# Fitting a minibinder to the ribonuclease P protein

How does a small protein grip a surface where aromatic rings lie among charged side chains and polar strand residues? It must cover the oily parts while offering partners to the polar groups that it takes out of water. That is the problem posed by this site on the ribonuclease P protein component from the Parcubacteria group.

Target sequence: MLNAINRLTKKRDIQAVFKKGRWQDAPFLTIKFLLSQGHASRFCFSISNKVSKLAIKRNLIKRRLRHAIRELLPQIKIGYDVVAIVKPEIIKASYQEIEQALEQALRQAGLLSC

Starting minibinder, 70 residues: SRKELEKFAKEALKKGEVERFEPIPEKYYSSDEEFLLYKLSKARRAGFSKKEIDKLIKDLLDMMEELENQ

The two are predicted to dock like this:
Amino acid sequence: MLNAINRLTKKRDIQAVFKKGRWQDAPFLTIKFLLSQGHASRFCFSISNKVSKLAIKRNLIKRRLRHAIRELLPQIKIGYDVVAIVKPEIIKASYQEIEQALEQALRQAGLLSC
Amino acid sequence: SRKELEKFAKEALKKGEVERFEPIPEKYYSSDEEFLLYKLSKARRAGFSKKEIDKLIKDLLDMMEELENQ
């Protein structure tokens, strides 16, 4: 479960990431991210119907991504707003593959402390 | 906008800009235009057909539009 302080939810803040953020591509997902000057980094997950038409499957993917972020959180720099856009290939990915892909994206974007 | 990005992608293909762009996987991209060039350059180097490139453009523009409408 991802704490509320790490959830990017306000439309204005999501739009800022979309408009001003930078792109980082990775396996299974792409991130767009922006330095927000907040006290914590915040995450939003975008899962299109093109990934799956079944809400149950989209919700499962979202829960796995939130769990992966929670596990990575001690390594993540503060003050970033991040939108993670999943690719259809994520359907076939294991949890470990999803966590590794997310870690790779964050590391390449310079959002990890080490 | 979608229309502006679609025009950019078509011009980049027509002018050979996609072929000249070096797609670096470890790099993040500051603009939607550069990200499009990156994705299209990767696809071109992987041997995607014109039909596959046209589909990729549509899929990328759909994704960006969905984000804008979030």

At the start, a binder loop runs beside target Arg22, Trp23 and Gln24. The binder's second helix faces target Trp23, Asp25, Thr30 and Lys32, and its third helix reaches target Phe18, Lys50 and Ile85, among others.

All structures and binding effects here are computed predictions, not measurements. Each round makes mutations in the template, meaning the best design so far, and is judged against it.

## Round 1: F35M

Q: How would binding shift if the binder took on F35M?

A: It is predicted to weaken. Binder Phe35, in the second helix, rests against target Trp23, Asp25 and Thr30. With methionine, the binder has no reliable placement, which suggests that a flexible chain is a poor substitute for the broad ring. The template keeps Phe35.

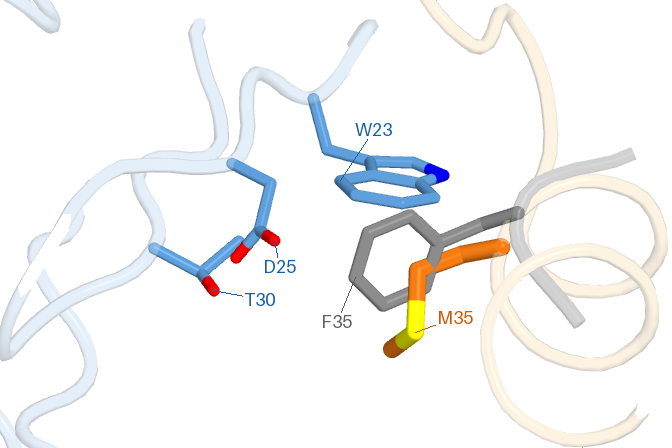
F35M is shown with the old side chain in gray, the new one in orange, and target Trp23, Asp25 and Thr30 in blue. Only one of the repeated predictions is pictured each time, with dashes for its possible hydrogen bonds; the discussion ignores those that don't recur across predictions.

## Round 2: E26K

Q: How would you characterise the effect of E26K on binding?

A: Unfavourable: predicted binding suffers. Binder Glu26, in the loop, only grazes target Gln24 and Gln108, yet reversing its charge leaves the docking uncertain. Those faint contacts do not explain the loss, though an acid may suit this lysine- and arginine-rich target. Glu26 stays.

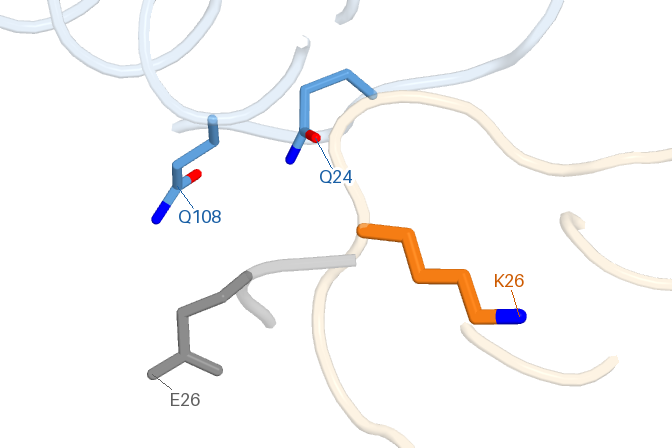
E26K is overlaid on the template's pose, beside target Gln24 and Gln108.

## Round 3: D32Q and F35W

Q: Could D32Q with F35W weaken the interaction?

A: Yes, the pair is expected to weaken it. In the second helix, binder Asp32 hydrogen-bonds to target Trp23 and forms a salt bridge with target Lys32, while binder Phe35 also lies against Trp23. Enlarging both residues gives no dependable complex. Crowding is plausible, but neither mutation can be blamed alone, and both are dropped.

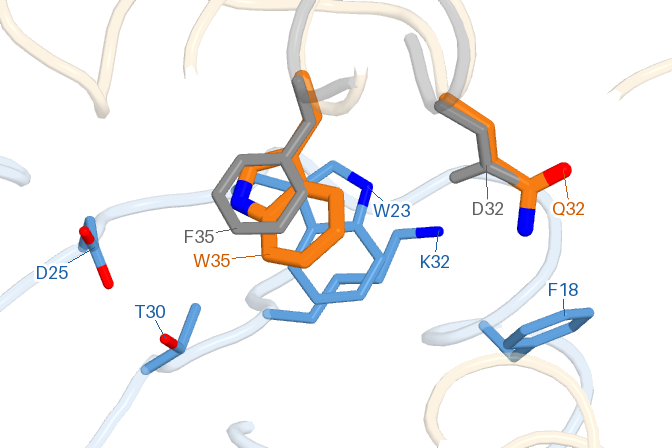
D32Q and F35W are overlaid on the template's pose, with target Phe18, Trp23, Asp25, Thr30 and Lys32.

## Round 4: E26L

Q: What would happen to binding if the loop took on E26L?

A: It is predicted to weaken. Leucine puts hydrocarbon where binder Glu26 brushes target Gln24 and Gln108, and no convincing binding arrangement emerges. This hints that losing the acid is costly even without adding a positive charge. The template is unchanged.

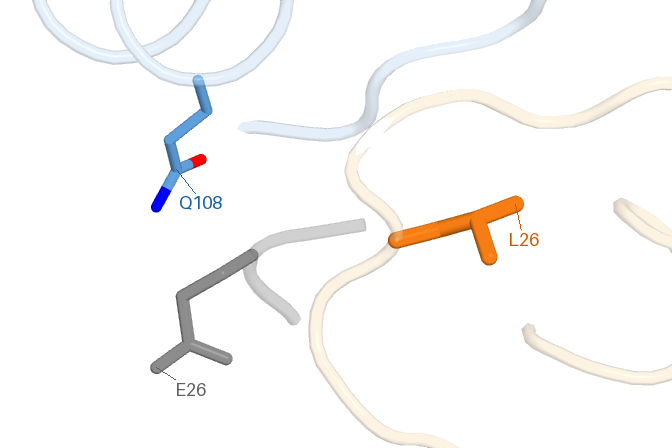
E26L is superimposed on the template's pose, near target Gln108.

## Round 5: E26D

Q: What is the effect of E26D on binding?

A: Neutral: predicted binding is about the same. Binder Asp26 keeps the negative charge and settles against target Gln108. Elsewhere, hydrogen bonds disappear between the backbone of binder Pro25 and target Gln24, and between binder Glu66 and target Ser48. A shorter acid seems tolerable, but the template retains Glu26.

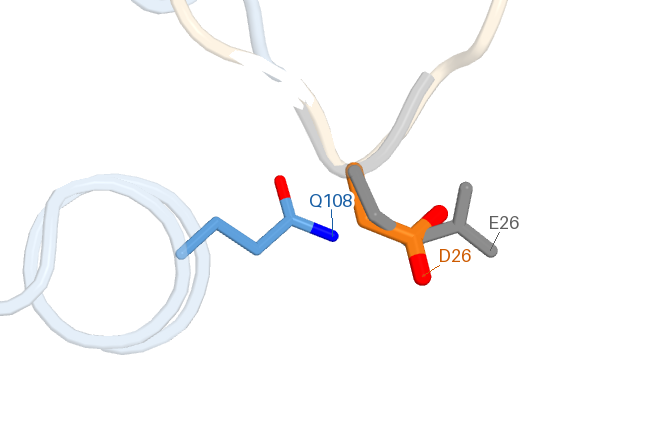
E26D is shown beside target Gln108.

## Round 6: Y29M and F35I

Q: Could Y29M with F35I weaken the interaction?

A: Yes, the modelled interaction weakens. Binder Tyr29, in the loop, makes a backbone-to-backbone hydrogen bond with target Trp23, which binder Phe35 also touches. With both rings replaced, the binder cannot be placed with confidence. Either change could be responsible, and neither is kept.

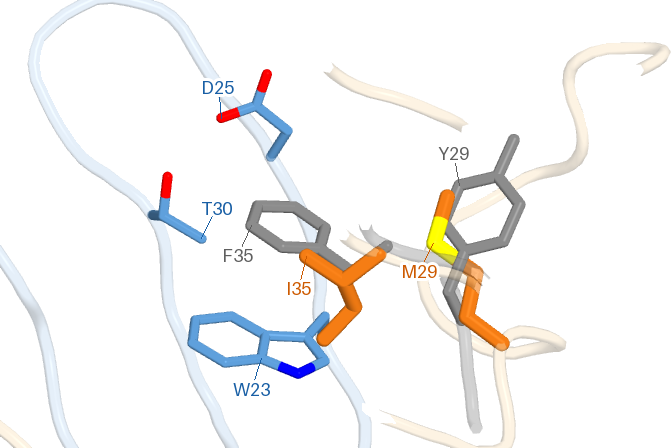
Y29M and F35I are overlaid on the template's pose, with target Trp23, Asp25 and Thr30.

## Round 7: D59F

Q: How would binding shift with D59F?

A: It is expected to weaken. Binder Asp59, in the third helix, forms a salt bridge with target Lys50. Phenylalanine cannot supply that charge pairing, which may be why the variant finds no clear docking position. Asp59 stays.

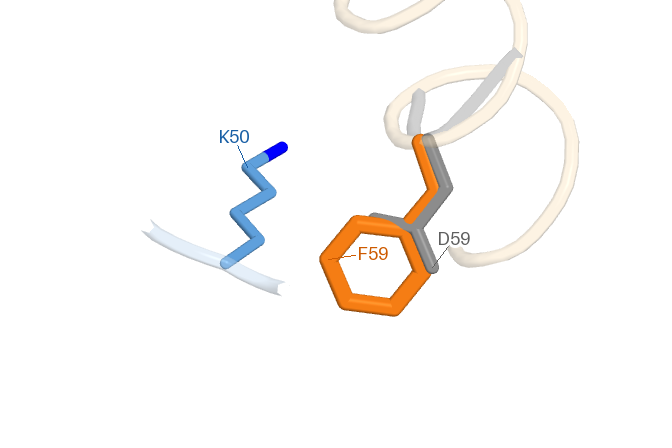
D59F is superimposed on the template's pose, beside target Lys50.

## Round 8: Y28T

Q: How would you characterise the effect of Y28T?

A: Strongly favourable: predicted binding improves greatly. Binder Tyr28, in the loop, hydrogen-bonds to target Arg22 and lies against Arg22, Gln24, Phe33 and Ala109. Threonine still touches Arg22 and Phe33, makes a backbone hydrogen bond to Arg22 and adds a hydrogen bond to Gln24. Binder Glu26 also comes to rest on target Gln108.

The smaller residue may let the loop fit the strand more closely, trading bulk for a well-placed polar group. This variant becomes the template.

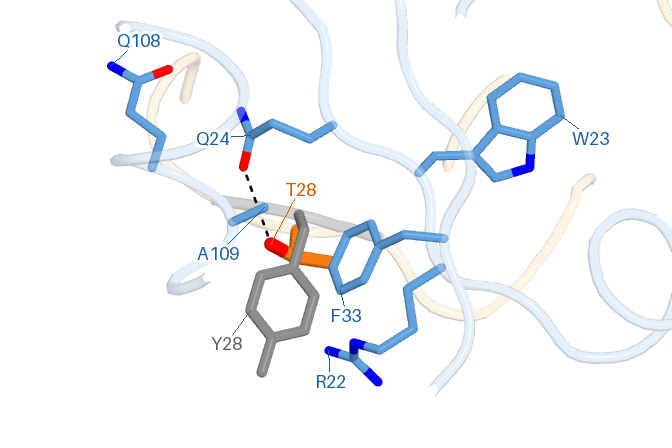
Y28T is shown among target Arg22, Trp23, Gln24, Phe33, Gln108 and Ala109.

## Round 9: Y29F

Q: Could Y29F weaken the interaction?

A: Yes, it is predicted to. Removing the hydroxyl from binder Tyr29 preserves the backbone hydrogen bond with target Trp23, but the template's salt bridge between binder Lys42 and target Asp25 is lost. The local contacts do not reveal why the hydroxyl matters. Tyr29 stays.

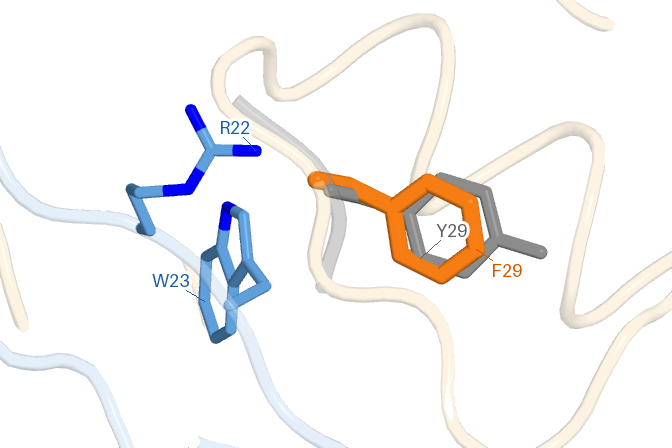
Y29F is shown with target Arg22 and Trp23.

## Round 10: K39R and E66K

Q: How would binding shift if the binder took on K39R and E66K?

A: Computed binding weakens. In the second helix, binder Lys39 forms a salt bridge with target Asp25. Arginine loses it while staying near the positive charge of target Lys87. In the third helix, binder residue 66 only skims target Ser48 before and after. The lost bridge is a plausible cause, though the mutations are not tested separately. Both are discarded.

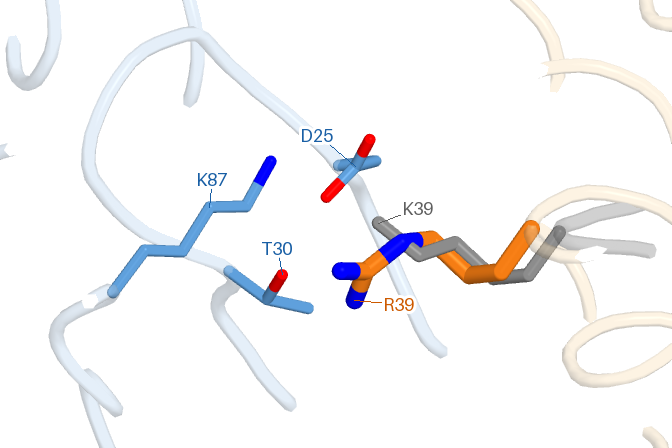
K39R is shown with target Asp25, Thr30 and Lys87.

## Round 11: F35M

Q: What is the effect of F35M now that the template carries Thr28?

A: Unfavourable: modelled binding suffers again. Binder Phe35 spans target Trp23 and Thr30, whereas methionine keeps only the Trp23 contact. This supports the idea that the ring's breadth is useful, and Phe35 remains.

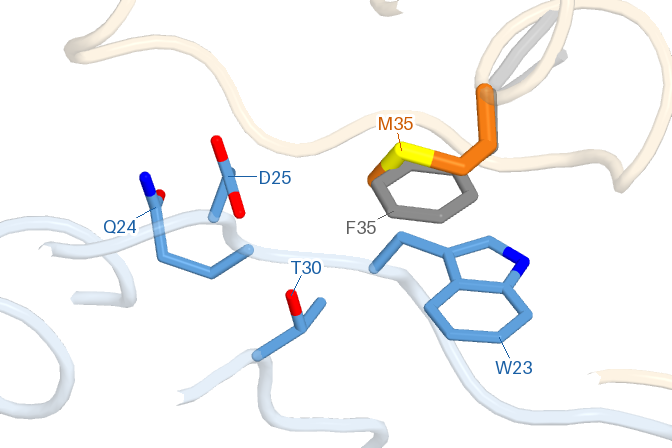
F35M is shown with target Trp23, Gln24, Asp25 and Thr30.

## Round 12: D32E

Q: Could D32E weaken the interaction?

A: Yes, weaker binding is expected. Binder Glu32 keeps the salt bridge to target Lys32, but now leans on target Trp23 without hydrogen-bonding to it. A new contact between binder Phe35 and target Asp25 does not compensate. The extra methylene probably spoils the hydrogen-bond geometry, and the template is unchanged.

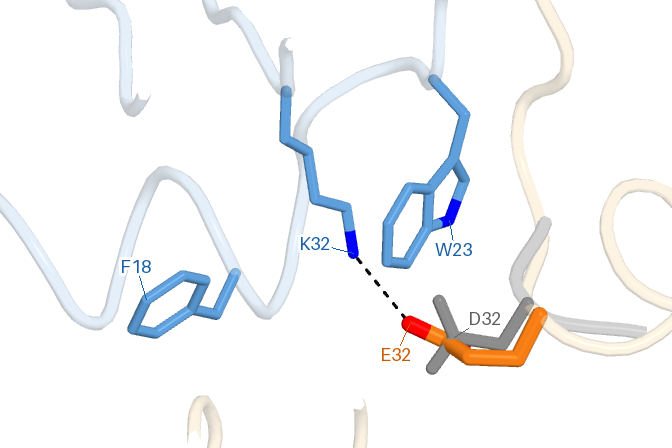
D32E is shown with target Phe18, Trp23 and Lys32.

## Round 13: K58P and M64F

Q: How would binding respond to K58P with M64F?

A: It is predicted to weaken sharply. In the third helix, binder Lys58 sits near the like charge of target Lys50, and binder Met64 touches target Trp23. The variant has no trustworthy bound arrangement. Proline may disrupt the helix, outweighing any relief from repulsion, or phenylalanine may crowd Trp23. Neither is carried forward.

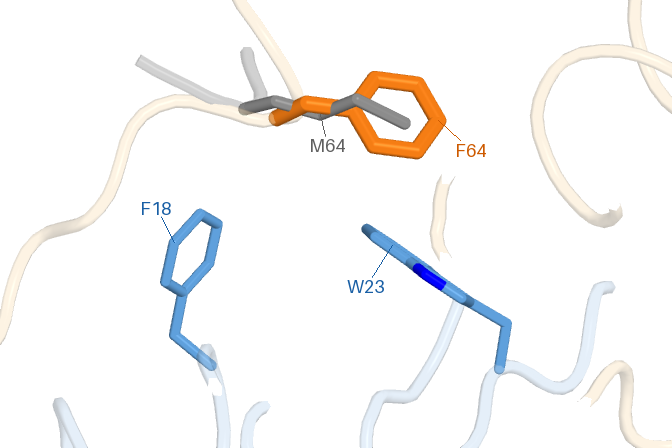
M64F is overlaid on the template's pose, with target Phe18 and Trp23.

## Round 14: S30E and E66R

Q: How would you characterise the effect of S30E with E66R?

A: Favourable: predicted binding improves. In the loop, binder Ser30 hardly reaches target Gly21 and Arg22, but glutamate lies against Arg22 and forms a salt bridge with it. In the third helix, binder Glu66 merely brushes target Ser48, while arginine rests on it and hydrogen-bonds to target Ser46. Binder Glu26 also gains a backbone hydrogen bond to target Gln24.

Both longer side chains appear to turn marginal contacts into useful ones, so the credit cannot be divided. Both enter the template.

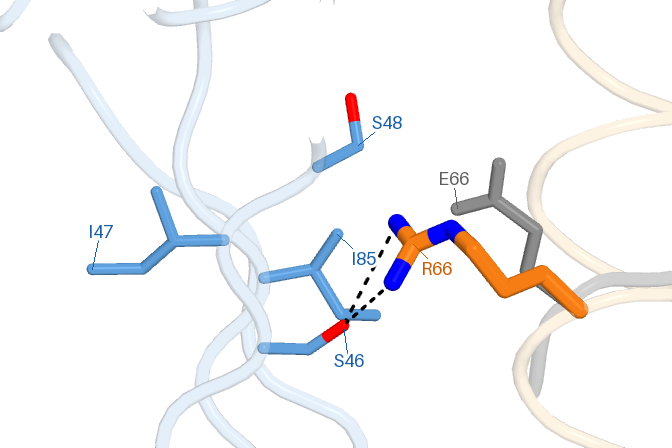
E66R is shown with target Ser46, Ile47, Ser48 and Ile85.

## Round 15: E26N and F35V

Q: Could E26N with F35V weaken the interaction?

A: Yes, and the predicted loss is large. Binder Glu26 engages target Gln24 and Gln108, while binder Phe35 covers target Trp23 and Thr30. Without the charge and the ring, no reliable complex emerges. Earlier rounds suggest that both losses could contribute. The template stands.

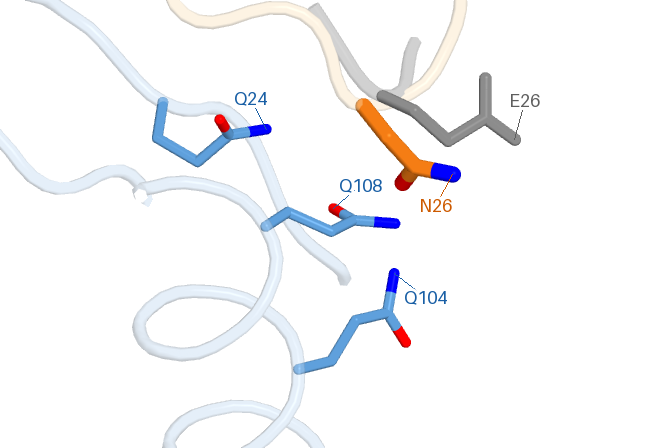
E26N is superimposed on the template's pose, with target Gln24, Gln104 and Gln108.

## Round 16: E26S and D32Q

Q: How would binding shift with E26S and D32Q?

A: It is expected to weaken greatly. Binder Ser26 still touches target Gln108 but loses the backbone hydrogen bond to target Gln24. Binder Gln32 meets target Phe18, giving up the hydrogen bond to Trp23 and the salt bridge to Lys32. Binder Thr28 also trades its hydrogen bond to Gln24 for simple contact with target Gln24 and Ala109. The added packing apparently cannot replace these polar links, and the pair is dropped.

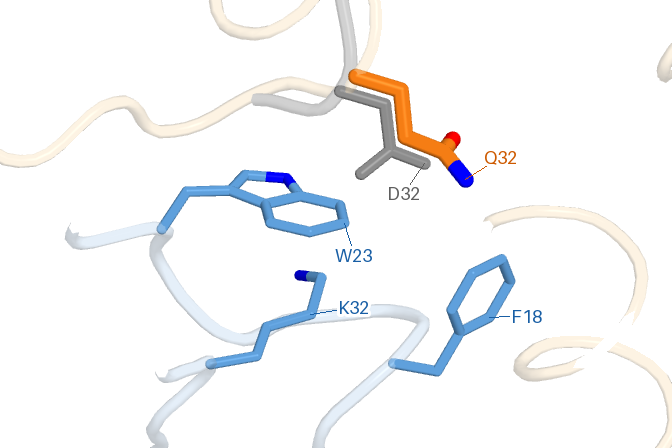
D32Q is shown with target Phe18, Trp23 and Lys32.

## Round 17: E26Q

Q: What is the effect of E26Q on binding?

A: Unfavourable: computed binding suffers. Binder Gln26 keeps contact with target Gln108, but the backbone hydrogen bond to target Gln24 goes. Because glutamine is nearly the same shape as glutamate, the comparison points to charge as the useful property here. Glu26 stays.

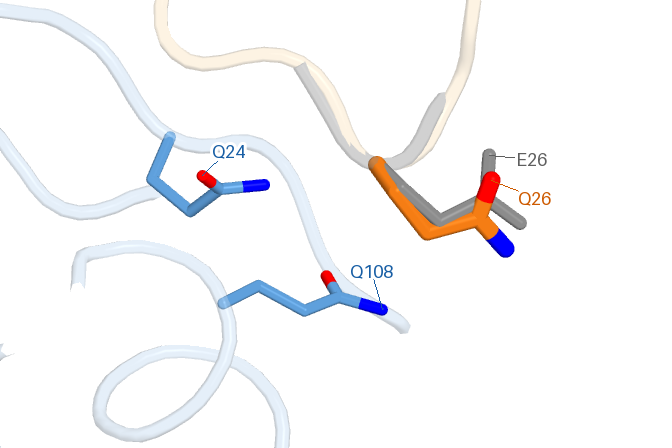
E26Q is shown with target Gln24 and Gln108.

## Round 18: D32N

Q: Could D32N weaken the interaction?

A: Unlikely; it is predicted to strengthen it. Binder Asn32 keeps the hydrogen bond to target Trp23, replaces the salt bridge to target Lys32 with a hydrogen bond, and adds contact with target Phe18. Since the longer glutamate and glutamine lose the Trp23 bond in rounds 12 and 16, length seems to matter more than charge here. Asn32 joins the template.

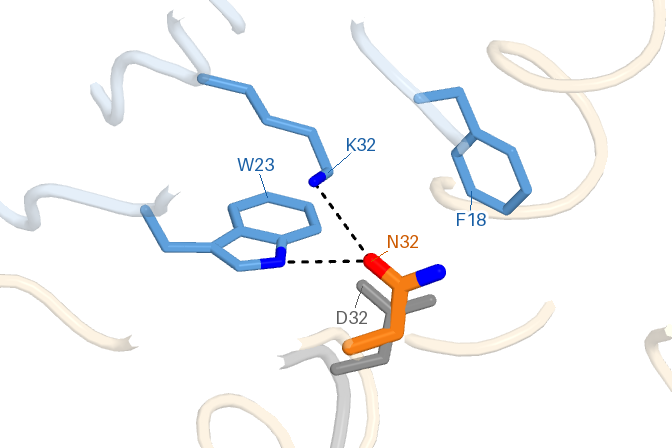
D32N is shown with target Phe18, Trp23 and Lys32.

## The resulting design

The best design carries Y28T, S30E, D32N and E66R. It is predicted to bind far better than the starting design, and its interface is modelled with confidence. In this complex, binder Thr28 and Glu30 still touch target Arg22, although their earlier backbone hydrogen bond and salt bridge to it are absent.

Final sequence: SRKELEKFAKEALKKGEVERFEPIPEKTYESNEEFLLYKLSKARRAGFSKKEIDKLIKDLLDMMERLENQ

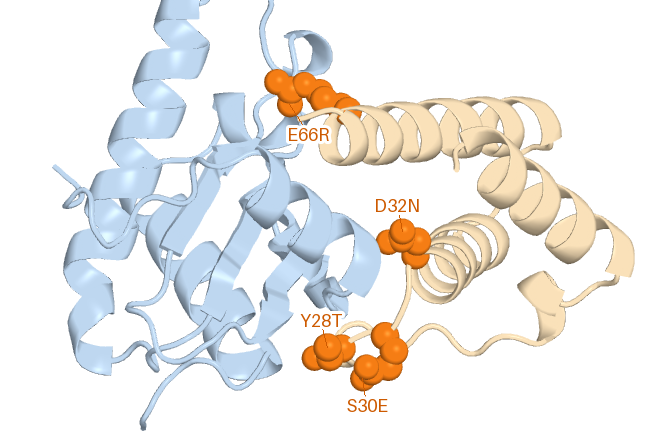
The whole final complex is shown with the target in pale blue, the binder in pale orange, and side chains that differ from the start as orange spheres.

## What this target wants from a binder

Along the target strand from Arg22 to Gln24, the predictions favor a binder loop rich in hydrogen bonds, with a small polar threonine at position 28, tyrosine at 29 and an acid at 26. Glutamate at 30 is favored together with arginine at 66, which reaches target Ser46, Ile47 and Ser48.

In the binder's second helix, they favor a short hydrogen-bonding residue at 32, preferably asparagine, and phenylalanine at 35 across target Trp23 and Thr30. Binder Lys39 and Lys42 pair with target Asp25. In the third helix, binder Asp59 and Asp62 pair with target Lys50, while binder Met63, Met64 and Leu67 cover the patch formed by target Phe18, Trp23, Val83 and Ile85. Most of these charge pairs and third-helix contacts are not tested individually.

The predictions argue against removing the acid at binder position 26, lengthening residue 32, replacing the ring at 35 or putting phenylalanine at 59. Proline at 58 combined with phenylalanine at 64 fares especially badly. Similar substitutions need separate judgement at each site: turning an acid into its amide lowers predicted binding at position 26 and raises it at 32.